# Reading the interface between an antibody Fv and an ATPase F subunit

The target is the F subunit of a vacuolar H+-transporting two-sector ATPase from Gammaproteobacteria: MSIPHYIGDADTAAALRLAGVQVYVPGEDEDAEALFQQRLAETDFLLLGTAFARRLPPQTLKAALQAGQPLVAVIPDVLGREDFIGESVRLRRELGWGSTT

The starting binder is an antibody Fv: VH: QVQLVESGGGVVKPGGSLRVSCVVSGFTFREYAMHWVRQAPGKGLEWVSSIYPDSSYINYAESVKGRFTISRDNAKNSLYLQMNSLRAEDTAVYYCARFDFIDGEIYWFDPWGQGTLVTVSS VL: QAVVTQPPSVSGAPGQRVIISCTGSGSDIGEDNDVHWYQQLPGTAPKLLIYGNNKRPSGVPDRFSGSKSGTSASLAITGLQAEDEADYYCQSDTDDNTWVFGGGTKLTVL

In silico complex, binder last:
């Protein structure tokens, strides 16, 4: 079973890295679709920040969601949350990812 | 308060060019895909073009490909549509619209600007 | 070429219920795409009314409802009011990241 990957903003990435997620913070100039396809090939679970998901053409994201392998999910931006630690724990539980090491 | 304000409409002869603009406030413009949708007088809505936040993905309706160019300037919160080789059938009110989604599966246009009228007349 | 069809007009008396249909092929309206509805009051820009087949944005009264079945979607308006007199557009997506609107339905309140 592969480690979950995350593409999105730096603040959410930092928190998820502490939870053992492999994280990627794309630049504004970076080709979002190419990055998405590359990361999609490298994991069984790919998480997308909402802002990054907005950069993808809808049919690209819909096709990945319909394929179901790997699993893809769009998650909320941590900047809107004051109880971020609670969100990180809930996310781990919902994904069935297991406890931290 | 979210606002989208189009400008730059006017009267132009067939074969001419015009650029319309949309200035945005009240949301983080650089994070959203944006679209142009037009409405000919007394007619329905027609999607024209889209541009995504990194400008690397851009799409056009077949009726405007090769003639229209969408662009954005995130530093100015501005969306543009350069219209070249204009034809009578391009006469319409041009709306800019924010593109939003939930869960990466459901996508819609909200909000819309009030539009700017482009008239192509000899 | 995507085609999504609406009746050109519907009418109803105040307090009545009206239904506006939106019909396409399976590639235009089907299992894998959603239908959205926009209201355009006379002389104004379109406004989102229903998204994702049946969801209401904040501020839209619950007398507006949407549904989708097979290749057809419907907007229902109950408790019809004079201010509901407007044009109504359905909209769907396509396989190639293009967007298609129905031809529009003019609602007249008698």

Binder residues carry HC (heavy chain) or LC (light chain), and unprefixed residues belong to the target. Numbering is sequential along each chain.

The site runs from helical T50, A51 and A53 to R55, through the L56-P57 loop, into a helix bearing P58, Q59, L61, K62 and L65. Nearby lie strand residue V74 and an acidic stretch, E28 to E33. All structures and outcomes here are computed, and none is measured. Each step modifies the parent sequence, meaning the best design so far.

## Step 1

What does HC I102->E + HC E105->L do to binding?

The pair gives a predicted gain and is carried forward. In CDR-H3, HC 102 has no stable contact before or after, while HC 105 keeps resting against L65. Leucine plausibly suits that nonpolar neighbor better than glutamate, but neither change is tested alone. HC Y52 loses L56 and P57, and LC N97 also leaves P57.

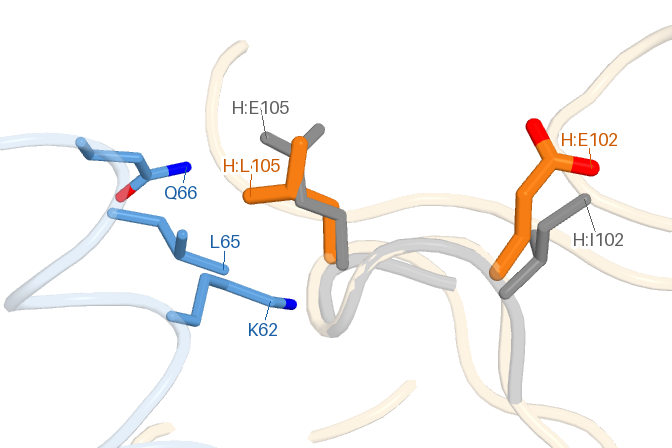
HC I102->E + HC E105->L near K62, L65 and Q66, with old side chains gray, new ones orange and target residues blue. These views use one predicted model apiece and draw its polar contacts as dashes; the discussion ignores those that don't recur across predictions.

## Step 2

How does LC D93->Y fare in CDR-L3?

It brings a large predicted loss. Aspartate hydrogen-bonds to Q59 and forms a salt bridge with K62, whereas tyrosine lies against P58 and Q59 in a shifted pose. A bulky neutral ring apparently cannot replace those polar interactions.

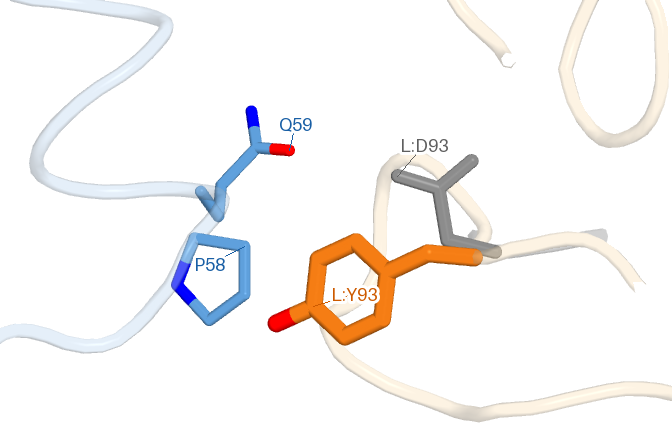
LC D93->Y near P58 and Q59, with the old binder laid onto the new pose.

## Step 3

What follows from HC Y57->F in CDR-H2?

Predicted binding is about the same, so the parent sequence stays. Either ring sits against P57, suggesting that the hydroxyl matters little. HC D54 loses E28 and HC S56 loses its bond to the R55 backbone, without evident cost.

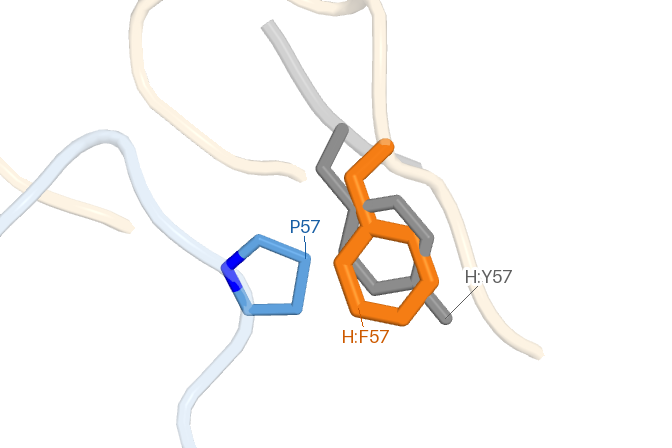
HC Y57->F beside P57.

## Step 4

What is the effect of HC S56->H, one position earlier?

It is predicted to improve binding and joins the parent sequence. Serine hydrogen-bonds to the R55 backbone; histidine instead bonds to the D29 backbone and leans on D31. HC D54 trades E28 for D29 and a hydrogen bond to the A32 backbone, and HC Y52 regains L56, although HC F101 leaves V74. The longer polar side chain seems to anchor CDR-H2 along the acidic stretch.

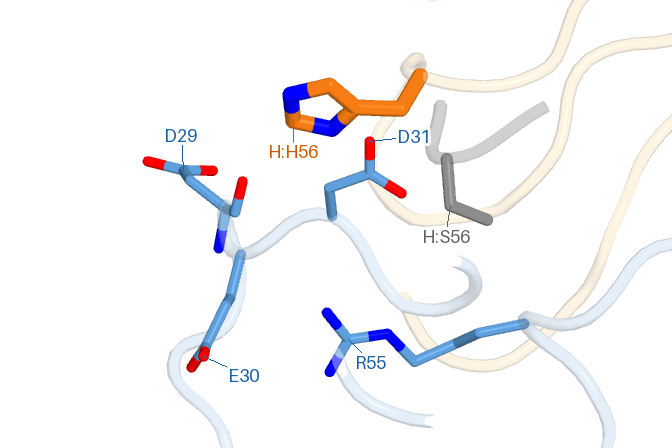
HC S56->H with D29, E30, D31 and R55.

## Step 5

How does the design respond to HC Y52->R + HC Y107->G + LC N97->H?

It is far less likely to bind, by the model. In the parent sequence, HC Y52 covers L56 to P58, HC Y107 meets P58 and K62, and LC N97 bonds to the Q59 backbone. The variant cannot be placed reliably, so its contacts are unknown. Removing both rings around P58 is a plausible cause, though no change is isolated.

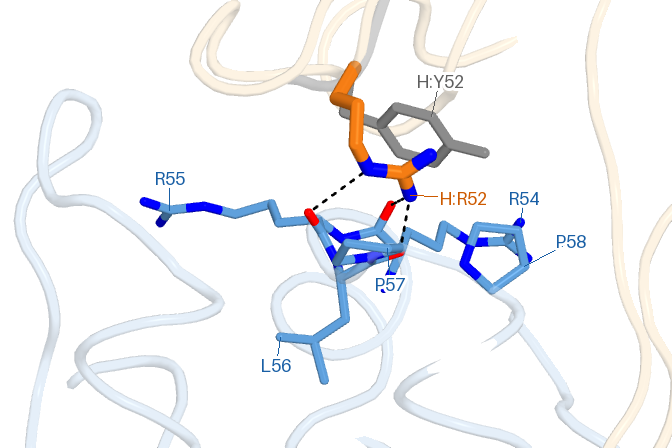
HC Y52->R with target residues R54 through P58.

## Step 6

What happens with LC D95->S?

The prediction is essentially unchanged, and aspartate stays. Either side chain only grazes Q59, so this CDR-L3 charge appears to contribute little here.

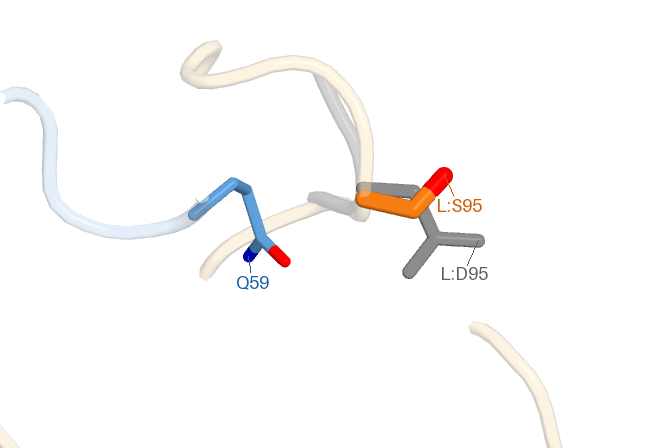
LC D95->S beside Q59.

## Step 7

What does HC F101->S do in CDR-H3?

It is predicted to impair binding. Phenylalanine lies across T50, A53 and R54, while serine only brushes R54. The salt bridge to R54 passes from HC D100 to HC E31, and HC Y107 loses K62. A small polar group probably leaves bare the helix surface that the ring covers.

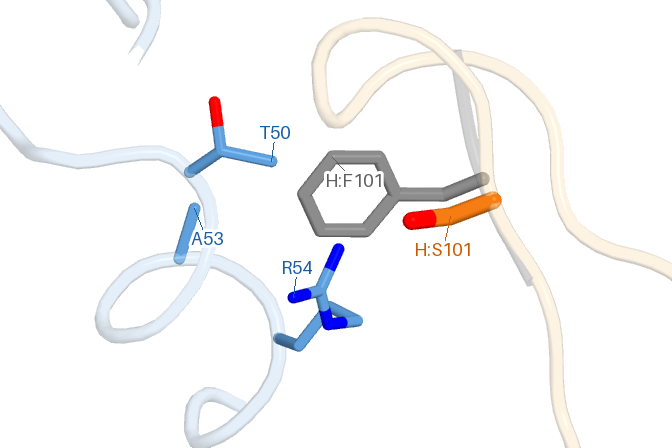
HC F101->S with T50, A53 and R54.

## Step 8

Where does HC E31->F + HC G104->L lead?

A large predicted loss follows. HC 31 gives up A51 and scarcely reaches R54. HC 104, only skimming the target as glycine, now presses against A53, R54, L61 and V74. However, the pose moves, HC F101 loses T50 and A53, and HC D54 nears the like-charged D31. Leucine may crowd out the phenylalanine, although either change could be responsible.

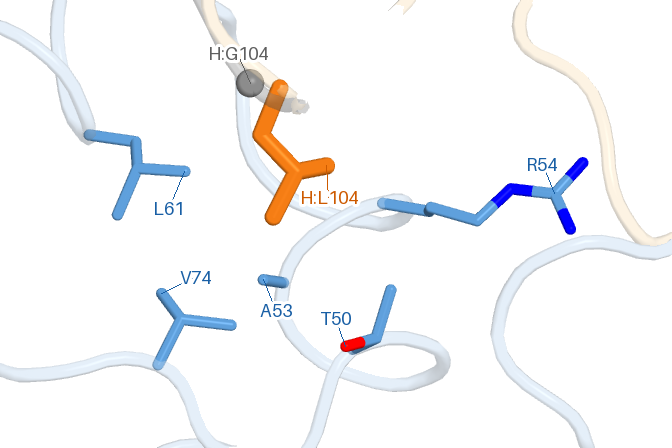
HC G104->L with T50, A53, R54, L61 and V74, the old binder overlaid on the new pose.

## Step 9

How does HC R30->S + HC E31->D fare in CDR-H1?

By the model, this variant is less likely to bind. HC R30 forms a salt bridge with E28, which serine hardly reaches, while HC 31 contacts A51 with either acid. The missing charge pair is the likelier explanation, but it is not tested separately.

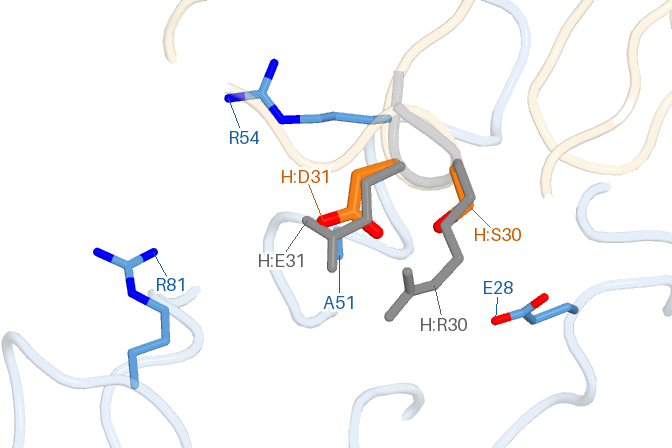
HC R30->S + HC E31->D with E28, A51, R54 and R81.

## Step 10

What comes of HC F99->E + HC I106->T + LC E31->A?

Predicted binding holds about level, and none is kept. HC 99 goes from resting on P58 to grazing it, and the other two positions have no lasting contact either way. LC T94 exchanges its backbone bond to Q59 for contact with P58, and LC D95 gains a salt bridge with K62. These effects may cancel.

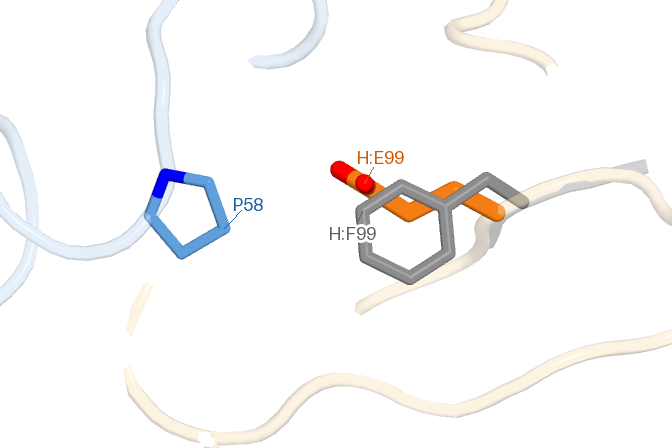
HC F99->E beside P58.

## Step 11

What comes of HC F99->E + LC D32->T + LC N33->Q?

The result is a predicted gain, and all three enter the parent sequence. HC 99 again largely releases P58. In CDR-L1, LC 32 loses its faint contact with K62 and Q66, and LC 33 remains unengaged. LC T94 now meets P58 and moves its backbone bond from Q59 to K62, HC D54 adds E30, and HC L105 leaves L65.

Since step 10 shares HC F99->E, the accompanying changes presumably make the difference, perhaps by repositioning the light-chain loops. Their direct contacts do not explain it.

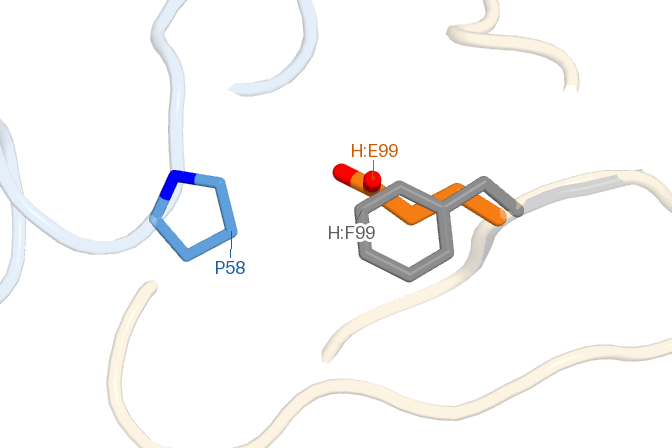
HC F99->E next to P58.

## Step 12

How does HC E31->W + HC H56->Y + HC F101->L affect the design?

It is predicted to impair binding severely. Tryptophan keeps A51 and adds L79, tyrosine keeps D31, and leucine holds A53 and R54 but not T50. As the binder shifts, HC Y52 leaves P58 and HC D54 leaves D29 and E30. The cost may lie in this wider disturbance, which cannot be assigned to one change.

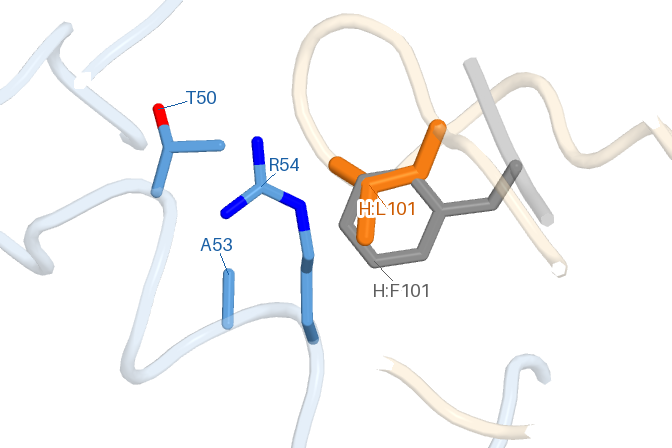
HC F101->L with T50, A53 and R54.

## Step 13

What happens with HC A33->L + LC T94->I?

Binding becomes much less likely, by the model. HC 33 loses its marginal contact with R54. LC 94 gives up P58 and its backbone bond to K62, merely brushing Q59. In the altered pose, HC D54 also releases D29, E30 and A32. The larger nonpolar side chains may disturb how the loops sit.

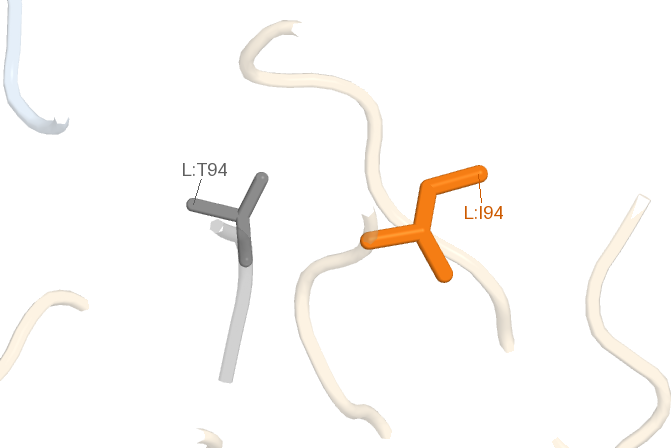
LC T94->I, with the old binder laid onto the new pose and no target residue near enough to draw.

## Step 14

What is the effect of HC Y52->F + HC D103->S?

The predicted loss is large. Phenylalanine retains L56, P57 and P58 and adds R55, while HC 103 slips from resting on V74 to skimming it and L65. The binder moves, separating HC D54 from D29 and E30, and LC T94 from P58. The local contacts explain the size of the loss poorly, and either change may be responsible.

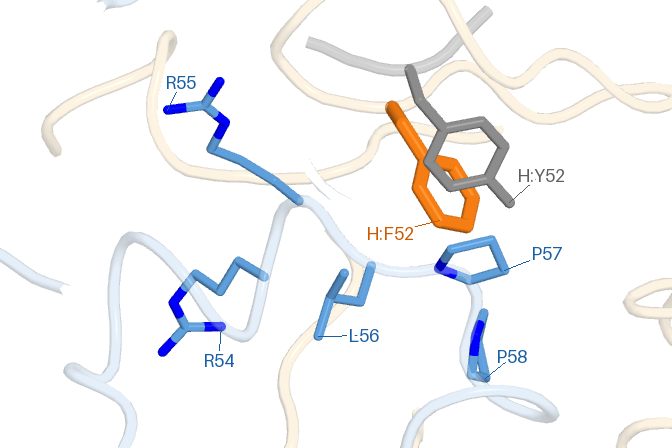
HC Y52->F with target residues R54 through P58.

## Step 15

Where does HC E31->Y + HC H56->S lead?

It leads to a predicted loss. Tyrosine keeps A51 and reaches L79, while serine leaves D31 and bonds to the R55 backbone again. The pose changes, and HC D54 loses D29, E30 and A32. This roughly reverses step 4 and supports a role for histidine, though the tyrosine may contribute too.

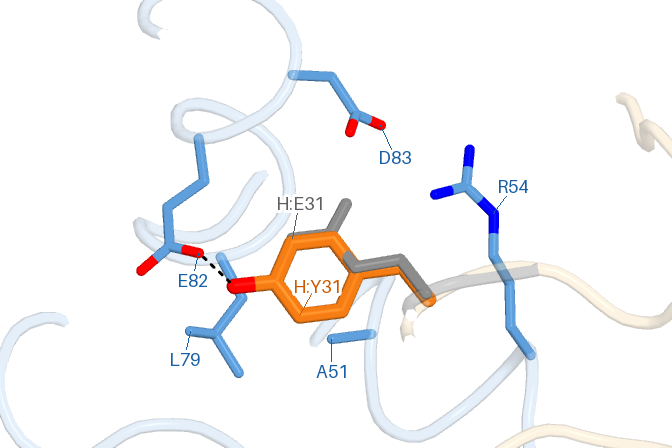
HC E31->Y with A51, R54, L79, E82 and D83, the old binder overlaid on the new pose.

## Step 16

How does HC F101->E fare?

It is predicted to impair binding greatly. Glutamate keeps contact with R54 but loses T50 and A53. Elsewhere, HC D54 approaches the like-charged D31, and LC T94 loses P58 and K62. Together with step 7, this suggests that the position needs a broad nonpolar face, even with an arginine nearby.

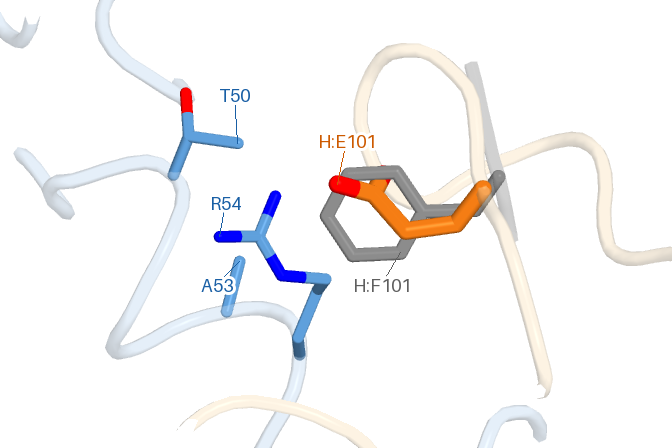
HC F101->E with T50, A53 and R54.

## Step 17

What follows from HC D54->F + HC D100->S + LC N97->R?

By the model, the design is far less likely to bind. HC D54 contacts D29 and E30, bonds to the A32 backbone and forms a salt bridge with R55; phenylalanine simply rests against E28 and R55. HC 100 loses a faint contact with R54, and LC 97 keeps Q59 but loses the bond to its backbone. The binder also shifts. Lost polar anchors probably matter, but their shares cannot be separated.

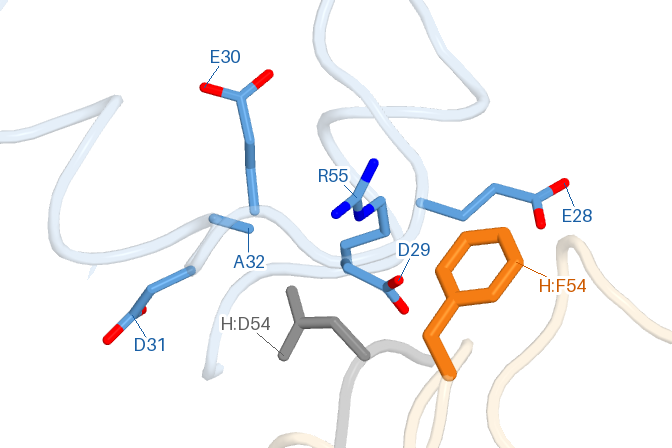
HC D54->F with target residues E28 through A32 and R55.

## Step 18

What does HC E99->L + HC Y107->R do?

It produces a large predicted loss. HC 99 loses its slight contact with P58. Arginine at HC 107 keeps P58, leaves K62 and hydrogen-bonds to the A53 and L56 backbones. In the resulting pose, HC E31 loses A51, HC Y32 loses R54 and HC Y52 loses P58. The new bonds apparently fail to repay the disrupted packing.

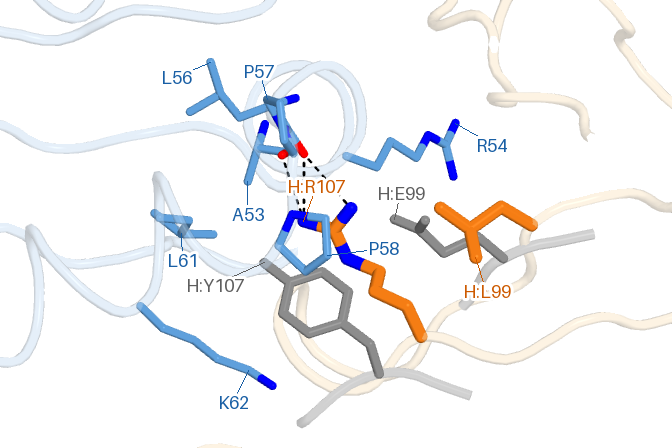
HC E99->L + HC Y107->R with A53, R54, L56, P57, P58, L61 and K62.

## The resulting design

The best design combines steps 1, 4 and 11: HC S56->H + HC F99->E + HC I102->E + HC E105->L + LC D32->T + LC N33->Q. It shows a large predicted gain over the start, with a confidently modelled interface.

Its sequence is: VH: QVQLVESGGGVVKPGGSLRVSCVVSGFTFREYAMHWVRQAPGKGLEWVSSIYPDSHYINYAESVKGRFTISRDNAKNSLYLQMNSLRAEDTAVYYCAREDFEDGLIYWFDPWGQGTLVTVSS VL: QAVVTQPPSVSGAPGQRVIISCTGSGSDIGETQDVHWYQQLPGTAPKLLIYGNNKRPSGVPDRFSGSKSGTSASLAITGLQAEDEADYYCQSDTDDNTWVFGGGTKLTVL

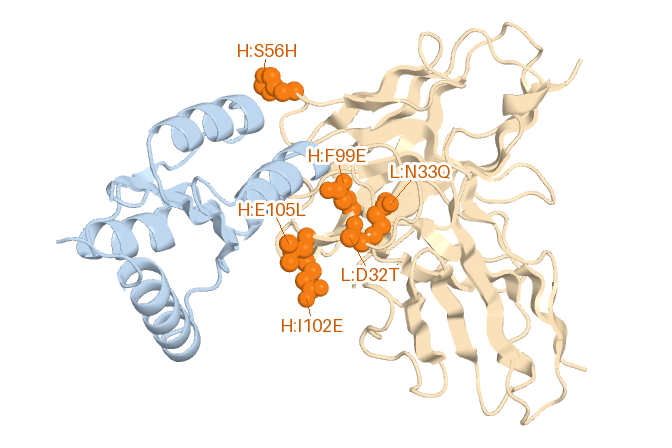
The whole final complex, with the target pale blue, the binder pale orange and side chains that differ from the start as orange spheres.

## What this target wants from a binder

The predictions favor an aromatic center. HC F101 covers T50, A53 and R54, and both serine and glutamate do worse there. HC Y52, HC Y57, HC Y107 and LC W99 surround P57 and P58, whose proline rings suit flat aromatic faces. HC 57 tolerates phenylalanine, and the ring at HC 99 appears dispensable.

On the flanks, they favor specific polar partners. Histidine at HC 56 and aspartate at HC 54 engage the acidic stretch, with HC D54 also pairing with R55 and HC R30 with E28. On the light-chain side, LC D93 supplies a negative charge for K62, while LC T94 and LC N97 make backbone-mediated hydrogen bonds with K62 and Q59. The evidence is clearest for HC H56, HC F101 and LC D93, which single changes isolate.

The predictions disfavor trading these polar anchors for bulky groups or stripping the central rings. Every combination with an aromatic at HC 31 also loses, although that change is never tested alone. New local contacts deserve caution when they move the whole binder, since every such shift here accompanies a predicted loss.